Target (flavin reductase from Micromonosporaceae): MNALPSPGPAHVPSRPSWACAGCGAPWPCPAARTNLTGQYAERTVDLAVYLCMQLHDATGDLLRHHPDDLPGPAEFHARFVGWVRHRRQR

Starting binder (a VHH nanobody): QVQLVQSGGGLVQAGGSLRLSCAASVRTFSSFLMGWYRQAPGKQRELVADISRSGSTNYADSGKGRFTISRDNAKNTVYLQMNRLKPEDTAVYYCHAMDLADADSYAWGQGTQVTVSS

A model of the two together, with the target as the first chain:
Amino acid sequence: MNALPSPGPAHVPSRPSWACAGCGAPWPCPAARTNLTGQYAERTVDLAVYLCMQLHDATGDLLRHHPDDLPGPAEFHARFVGWVRHRRQR
Amino acid sequence: QVQLVQSGGGLVQAGGSLRLSCAASVRTFSSFLMGWYRQAPGKQRELVADISRSGSTNYADSGKGRFTISRDNAKNTVYLQMNRLKPEDTAVYYCHAMDLADADSYAWGQGTQVTVSS
Repeated sequence: MNALPSPGPAHVPSRPSWACAGCGAPWPCPAARTNLTGQYAERTVDLAVYLCMQLHDATGDLLRHHPDDLPGPAEFHARFVGWVRHRRQR
Repeated sequence: QVQLVQSGGGLVQAGGSLRLSCAASVRTFSSFLMGWYRQAPGKQRELVADISRSGSTNYADSGKGRFTISRDNAKNTVYLQMNRLKPEDTAVYYCHAMDLADADSYAWGQGTQVTVSS
């Protein structure tokens, strides 16, 4: 079974919609989450700060382009930052 | 799960017009940000236009002034009217749906070839 040709390799946001340019899921998509987790490794506070900055930019884009469609703050926080894990259990 | 079915592409001479359609198989169509993307061979997929639940529109510079996105929530359909087409508009056009609050609710259409000959 042949895979379809991939879109470009980057799982980065397509602004102003903030769909993933690579797969179309709401960014950060699963692949972007995996890549960011690897890139930041144990620096989870730095990752959370970065994602809060992206959340701020996404909120601004939606307010400018689609003001009546803004999700609630809790929903947006869960999407952008809530998946970041700060602890491990054994 | 959202499924999107596209129609309306084809071959057209430069300066001509096409209207793309994308029908969704979901009762909550009105809750989605709908969009059109395009991908030319060897290039990354790029946003062409999107339209919010309330009908607010956004256009990429490449089609601004020539392309119009619209939605008909009663028919669960989004449209892209493309006027004054240029050879550089040649690409596969993809319909896209995304629920801003639900990361699992998104989909791509199957793609529609648009070819603009000089």

The site centres on two parts of the target. A loop from S14 to P26, rich in proline and small residues, meets the binder's CDR3 and framework residues Y37 and W108. A polar helical patch of H65, H66, D68 and D69 faces mainly CDR2. Numbering is sequential along each chain and follows no antibody scheme.

All structures and effects here are computer predictions, with nothing measured in a lab. Each variant changes the binder of the best design so far.

## Variant 1: F32→Y

F32→Y is predicted to be tolerated, with no real gain, and is not kept. Neither ring at this CDR1 position makes lasting contact with the target.

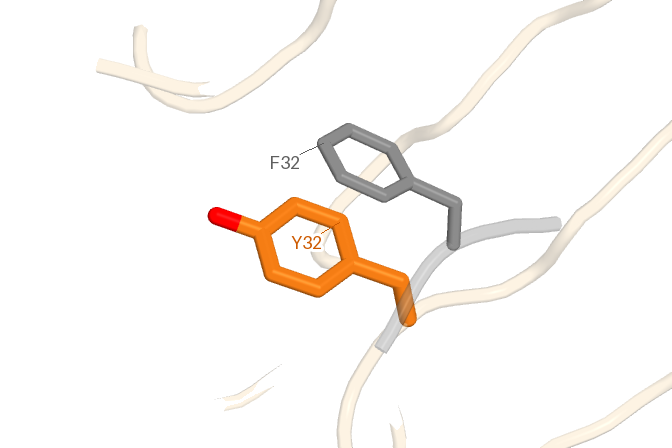
F32→Y, with the old side chain gray and the new one orange; target residues, blue in close-ups, are too distant to appear here. Here and below, any dashes link polar atoms that lie close in one sampled model; the text counts only contacts that most of the models share.

## Variant 2: N58→Y

N58→Y is predicted to be advantageous and is carried forward. In CDR2, asparagine lies against target P16 and hydrogen-bonds to target H65, whereas tyrosine rests against both. Its broad ring probably suits the proline and histidine rings better. Binder D50 also gains a hydrogen bond to target H65.

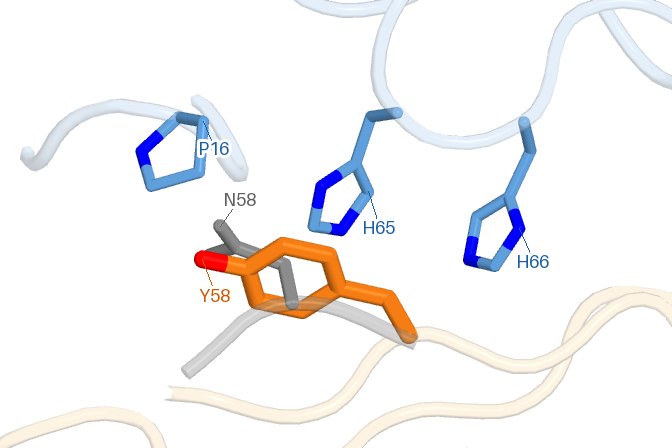
N58→Y beside target P16, H65 and H66.

## Variant 3: M98→P/L100→W

This CDR3 pair is predicted to be severely damaging and is dropped. M98 had touched target S17, A19 and P26, while L100 met target P71 and bonded through its backbone to target R79. The variant cannot be placed reliably on the target. Proline may distort the loop or tryptophan may crowd it, but their effects cannot be separated.

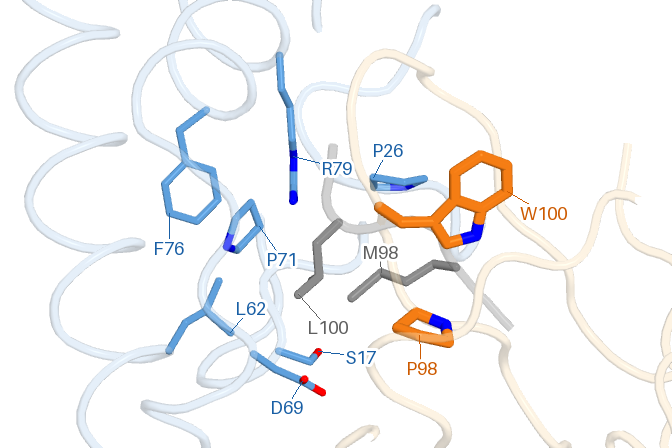
M98→P/L100→W, with target residues including S17, P26, P71 and R79.

## Variant 4: Y106→L

Predicted to be damaging, Y106→L is set aside. The CDR3 tyrosine covers target G24, A25 and P26, but leucine reaches only the first two. Binder S52 and R53 also lose contacts with target D69. A flat ring seems the better cover for this stretch of loop.

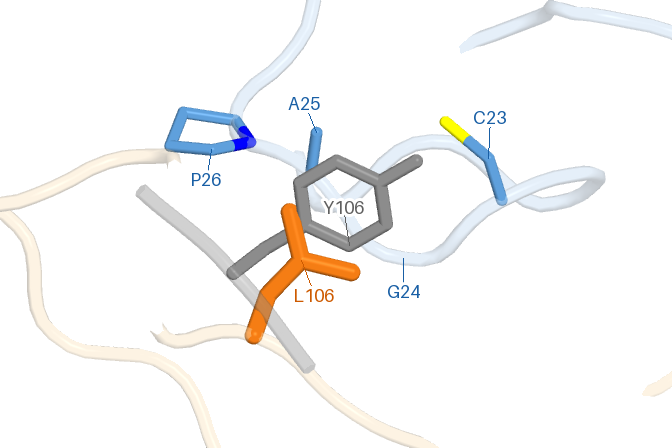
Y106→L near target C23, G24, A25 and P26.

## Variant 5: S52→N

S52→N joins the best design so far, as it is predicted to be advantageous. The CDR2 serine touched target H66 and hydrogen-bonded to target D69; asparagine bonds to target H66 and D68. The binder shifts, bringing its L47 against target P16 and giving its S56 a bond to target D68, though some backbone bonds are lost. The longer amide may bridge the polar patch more easily.

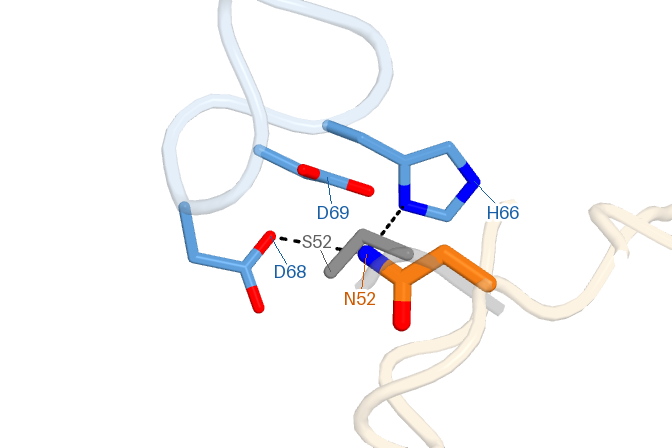
S52→N with target H66, D68 and D69.

## Variant 6: L33→S

L33→S is predicted to be strongly damaging, so leucine stays. This CDR1 leucine only grazes target H66, and serine makes no lasting contact. Hydrogen bonds from binder N52 to target H66 and binder S56 to target D68 disappear, suggesting that leucine helps position its neighbours.

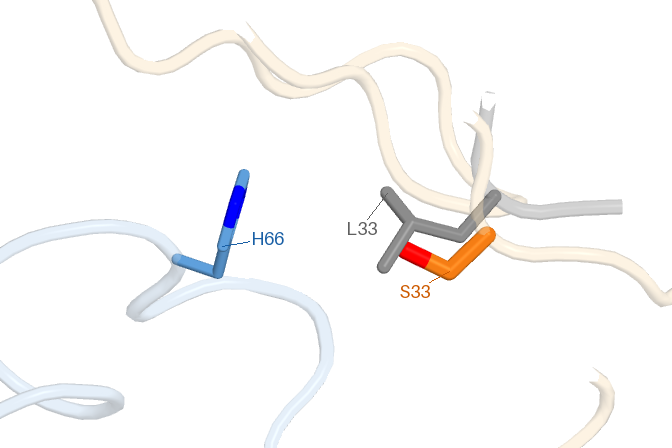
L33→S and target H66.

## Variant 7: L33→Y/S54→T

Together these changes are predicted to be damaging, and neither is kept. Tyrosine touches target H66 and hydrogen-bonds to both the backbone and side chain of target D69. In CDR2, threonine preserves serine's bond to target D68. The added contacts do not explain the setback, and this variant alone cannot assign blame.

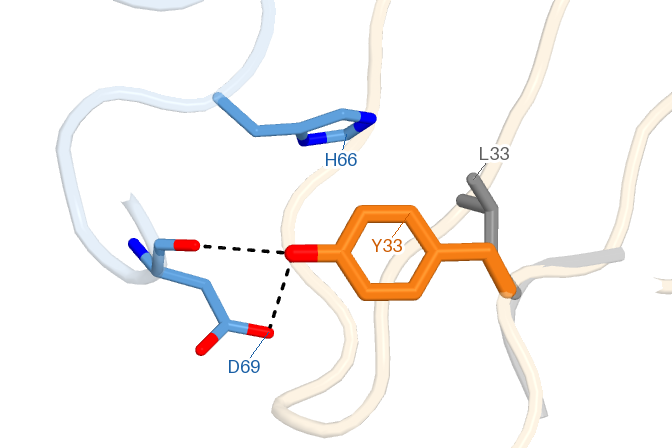
L33→Y with target H66 and D69.

## Variant 8: A103→M

A103→M is predicted to be neutral and is left out. Alanine in CDR3 just brushes target P26, and methionine settles against it. Extra nonpolar contact here apparently adds little.

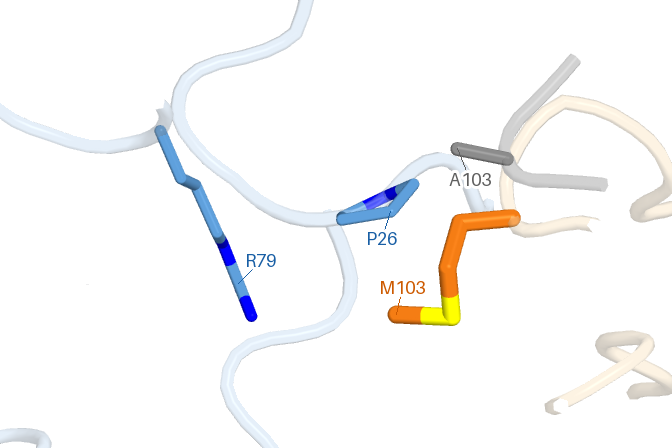
A103→M near target P26 and R79.

## Variant 9: I51→F

The prediction for I51→F is damaging, and isoleucine remains. Either side chain at this CDR2 position hardly reaches target H66, and the contacts gained elsewhere do not account for the result. The larger ring might disturb the binder's own packing.

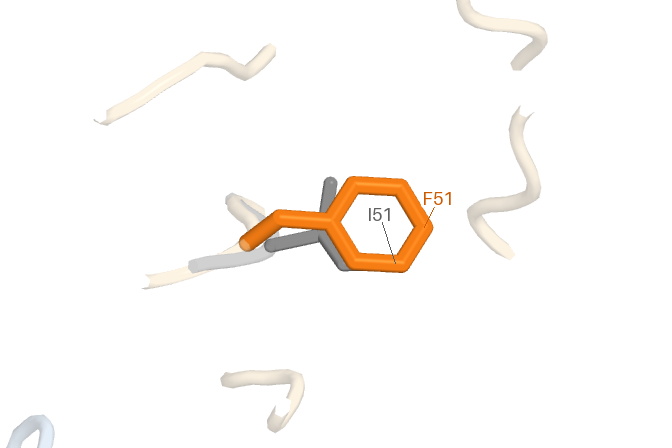
I51→F, with no target residue near enough to show.

## Variant 10: S31→R

S31→R is predicted to be tolerated without benefit and is not adopted. Neither residue at this CDR1 position engages the target steadily. Elsewhere, binder M98 and W108 gain contacts with the target loop while binder D50 loses hold of target H65, perhaps an even trade.

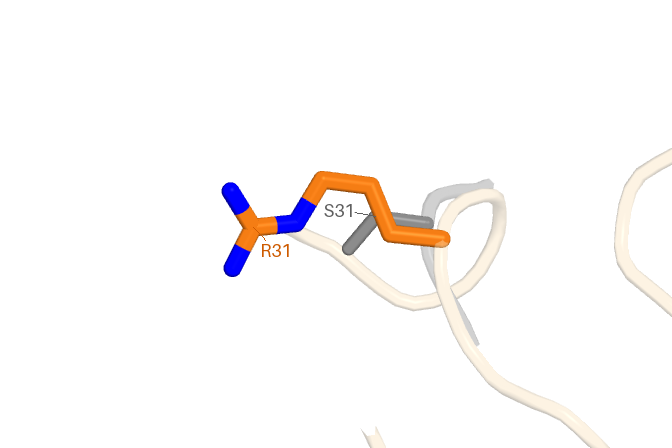
S31→R, with no target residue within drawing range.

## Variant 11: H96→S

H96→S is predicted to be highly damaging and is discarded. The CDR3 histidine lies against target G24 and hydrogen-bonds to its backbone. Serine does neither, and binder Y106 also loses target C23 and G24. Serine is probably too short to anchor this part of the loop.

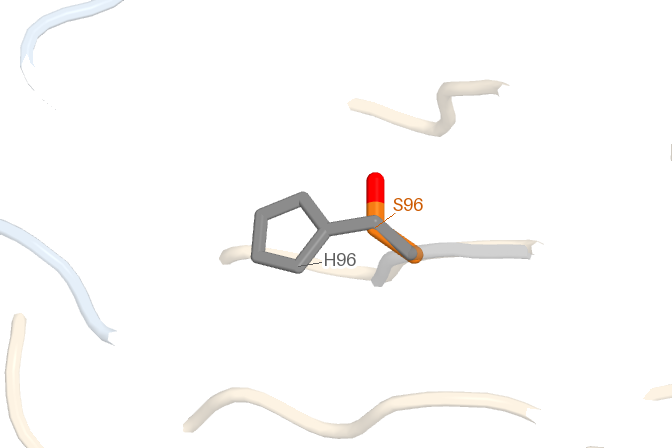
H96→S, with the old binder laid onto the new pose and no target residue close enough to draw.

## Variant 12: Y58→N

The reversal Y58→N is predicted to be very damaging, so tyrosine is retained. Asparagine hydrogen-bonds to target H65 but gives up target P16. The binder shifts, losing bonds from its D50 to target H65 and its S54 to target D68. As in variant 2, a ring spanning proline and histidine appears more useful than local hydrogen bonds.

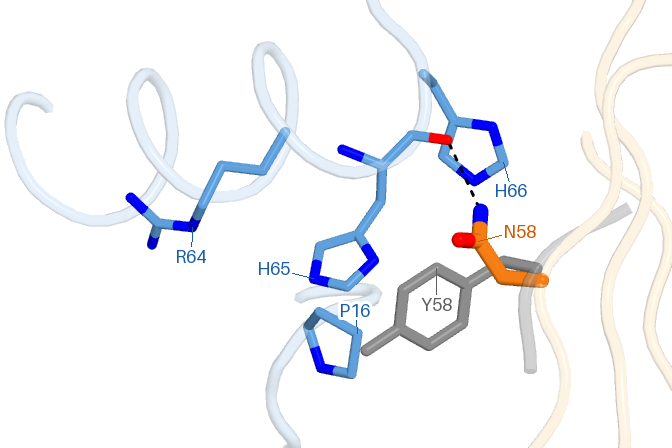
Y58→N with target P16, R64, H65 and H66.

## Variant 13: L33→Y

On its own, L33→Y is predicted to be damaging and is not kept. Leucine's glancing touch on target H66 again becomes fuller contact, with hydrogen bonds to target D69. Tyrosine alone is therefore enough for a loss like that of variant 7, although the contacts do not reveal why.

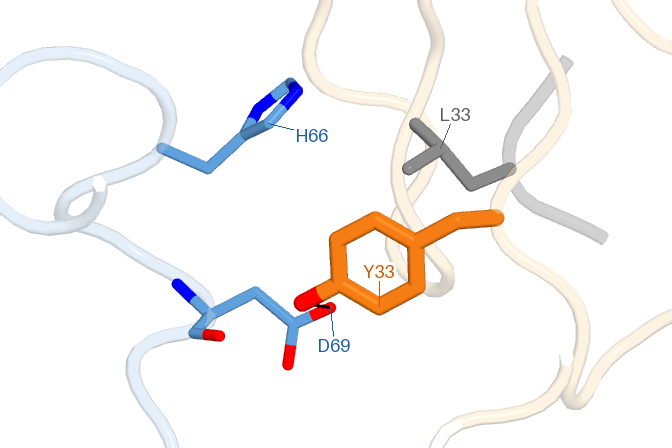
L33→Y beside target H66 and D69.

## Variant 14: L33→Y/A103→V

This combination is predicted to be damaging and is dropped. Tyrosine repeats its contacts with target H66 and D69, and valine meets target P26 and P30, where alanine only skimmed P26. Binder W108 loses contacts with target A21 and G22. Valine's added surface does not appear to offset the tyrosine.

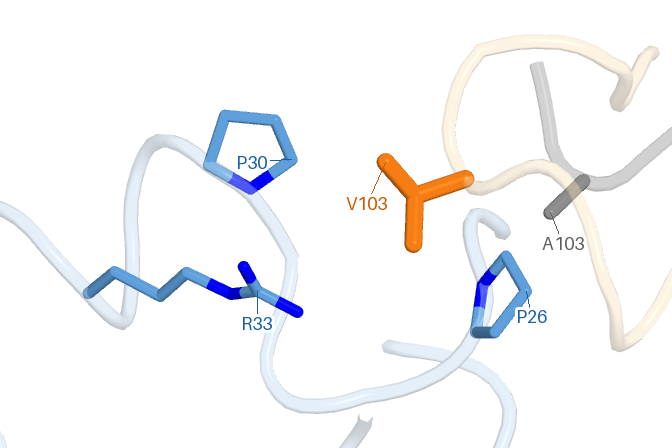
A103→V with target P26, P30 and R33.

## Variant 15: R53→G/T57→S

These CDR2 changes are predicted to be advantageous, and both are carried forward. Glycine gives up arginine's salt bridge to target D69. Serine, like threonine, only grazes target H66, and now brushes target H65 too. Binder N52 trades its bond to target H66 for one to D69, while binder L33 and D50 close against target H66. A more flexible loop may seat better, but neither change can be credited alone.

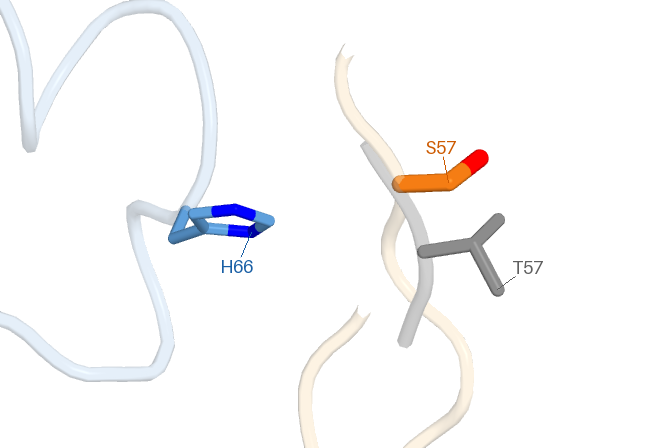
T57→S next to target H66.

## Variant 16: N52→R

N52→R is predicted to be severely damaging, and asparagine stays. It had hydrogen-bonded to both target D68 and D69. Arginine touches target H66 and forms a salt bridge with D69, but the pose moves and binder S54 switches from target D68 to D69. Despite its complementary charge, arginine is probably too long to preserve the network around target D68.

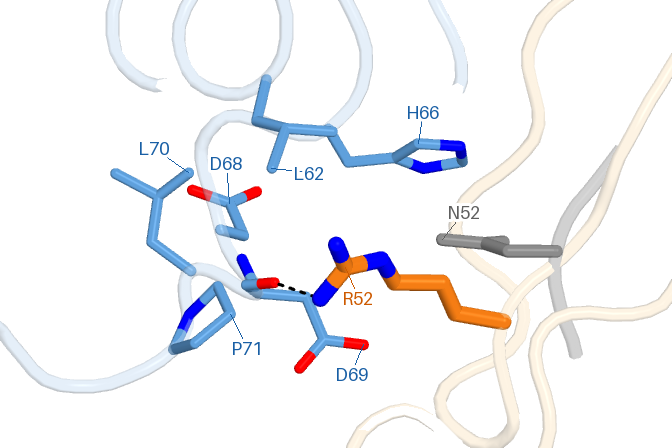
N52→R among target residues including H66, D68 and D69.

## Variant 17: L33→Y/A101→T

Predicted to be strongly damaging, this pair is discarded. Tyrosine keeps leucine's contact with target H66 and bonds to target D69, while binder N52 loses its own bond to that aspartate, hinting at competition in this design. Neither alanine nor threonine at CDR3 position 101 holds a target contact, but a share of the harm from A101→T cannot be excluded.

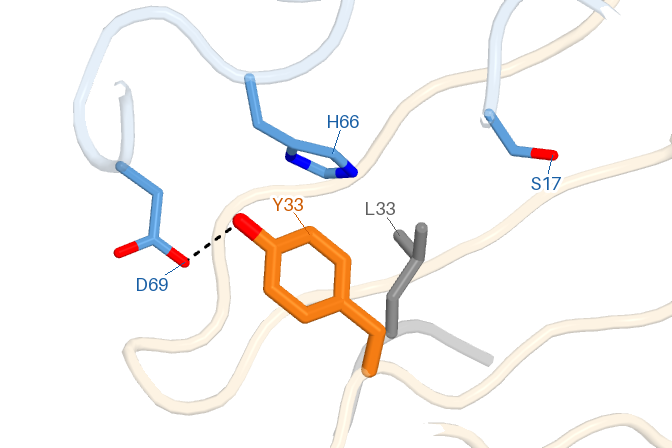
L33→Y with target S17, H66 and D69.

## The resulting design

The best design overall carries S52→N/R53→G/T57→S/N58→Y. It is predicted to be far better than the start, with moderate confidence in the modelled interface.

Final binder: QVQLVQSGGGLVQAGGSLRLSCAASVRTFSSFLMGWYRQAPGKQRELVADINGSGSSYYADSGKGRFTISRDNAKNTVYLQMNRLKPEDTAVYYCHAMDLADADSYAWGQGTQVTVSS

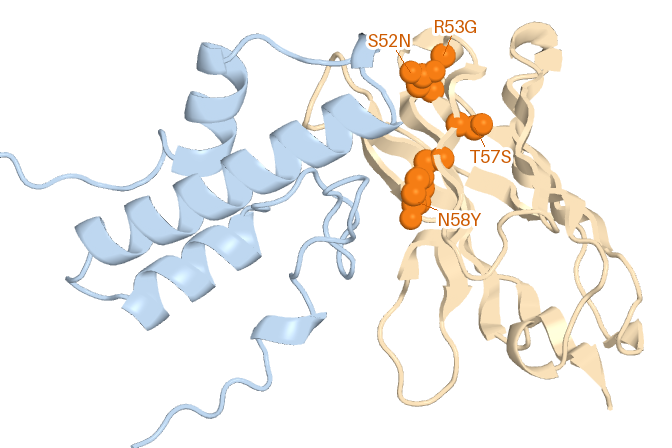
The whole final complex, with the target pale blue, the binder pale orange and side chains that differ from the start as orange spheres.

At the target's helical patch, the predictions favor compact hydrogen-bonding side chains. Binder N52 and S54 engage the target's aspartates, and binder D50 and S56 its histidines. Beside them, the favored choices are tyrosine at binder position 58, spanning target P16 and H65, and a medium-sized nonpolar leucine at 33. The salt bridge from binder position 53 is dispensable, at least alongside T57→S.

Along the target's loop, the predictions favor ring-bearing side chains: binder H96 to bond with the backbone of target G24, and binder Y106 to cover target G24 and A25. Binder Y37, L47, M98 and W108 complete this face, though none is changed on its own.

The predictions argue against serine or tyrosine at binder position 33, phenylalanine at 51, arginine at 52, the smaller residues tried at 58, 96 and 106, and the pair M98→P/L100→W. The single changes at 31, 32 and 103 make little difference. An added hydrogen bond or salt bridge is a poor guide by itself here, since several variants gain one and are still predicted to be damaging.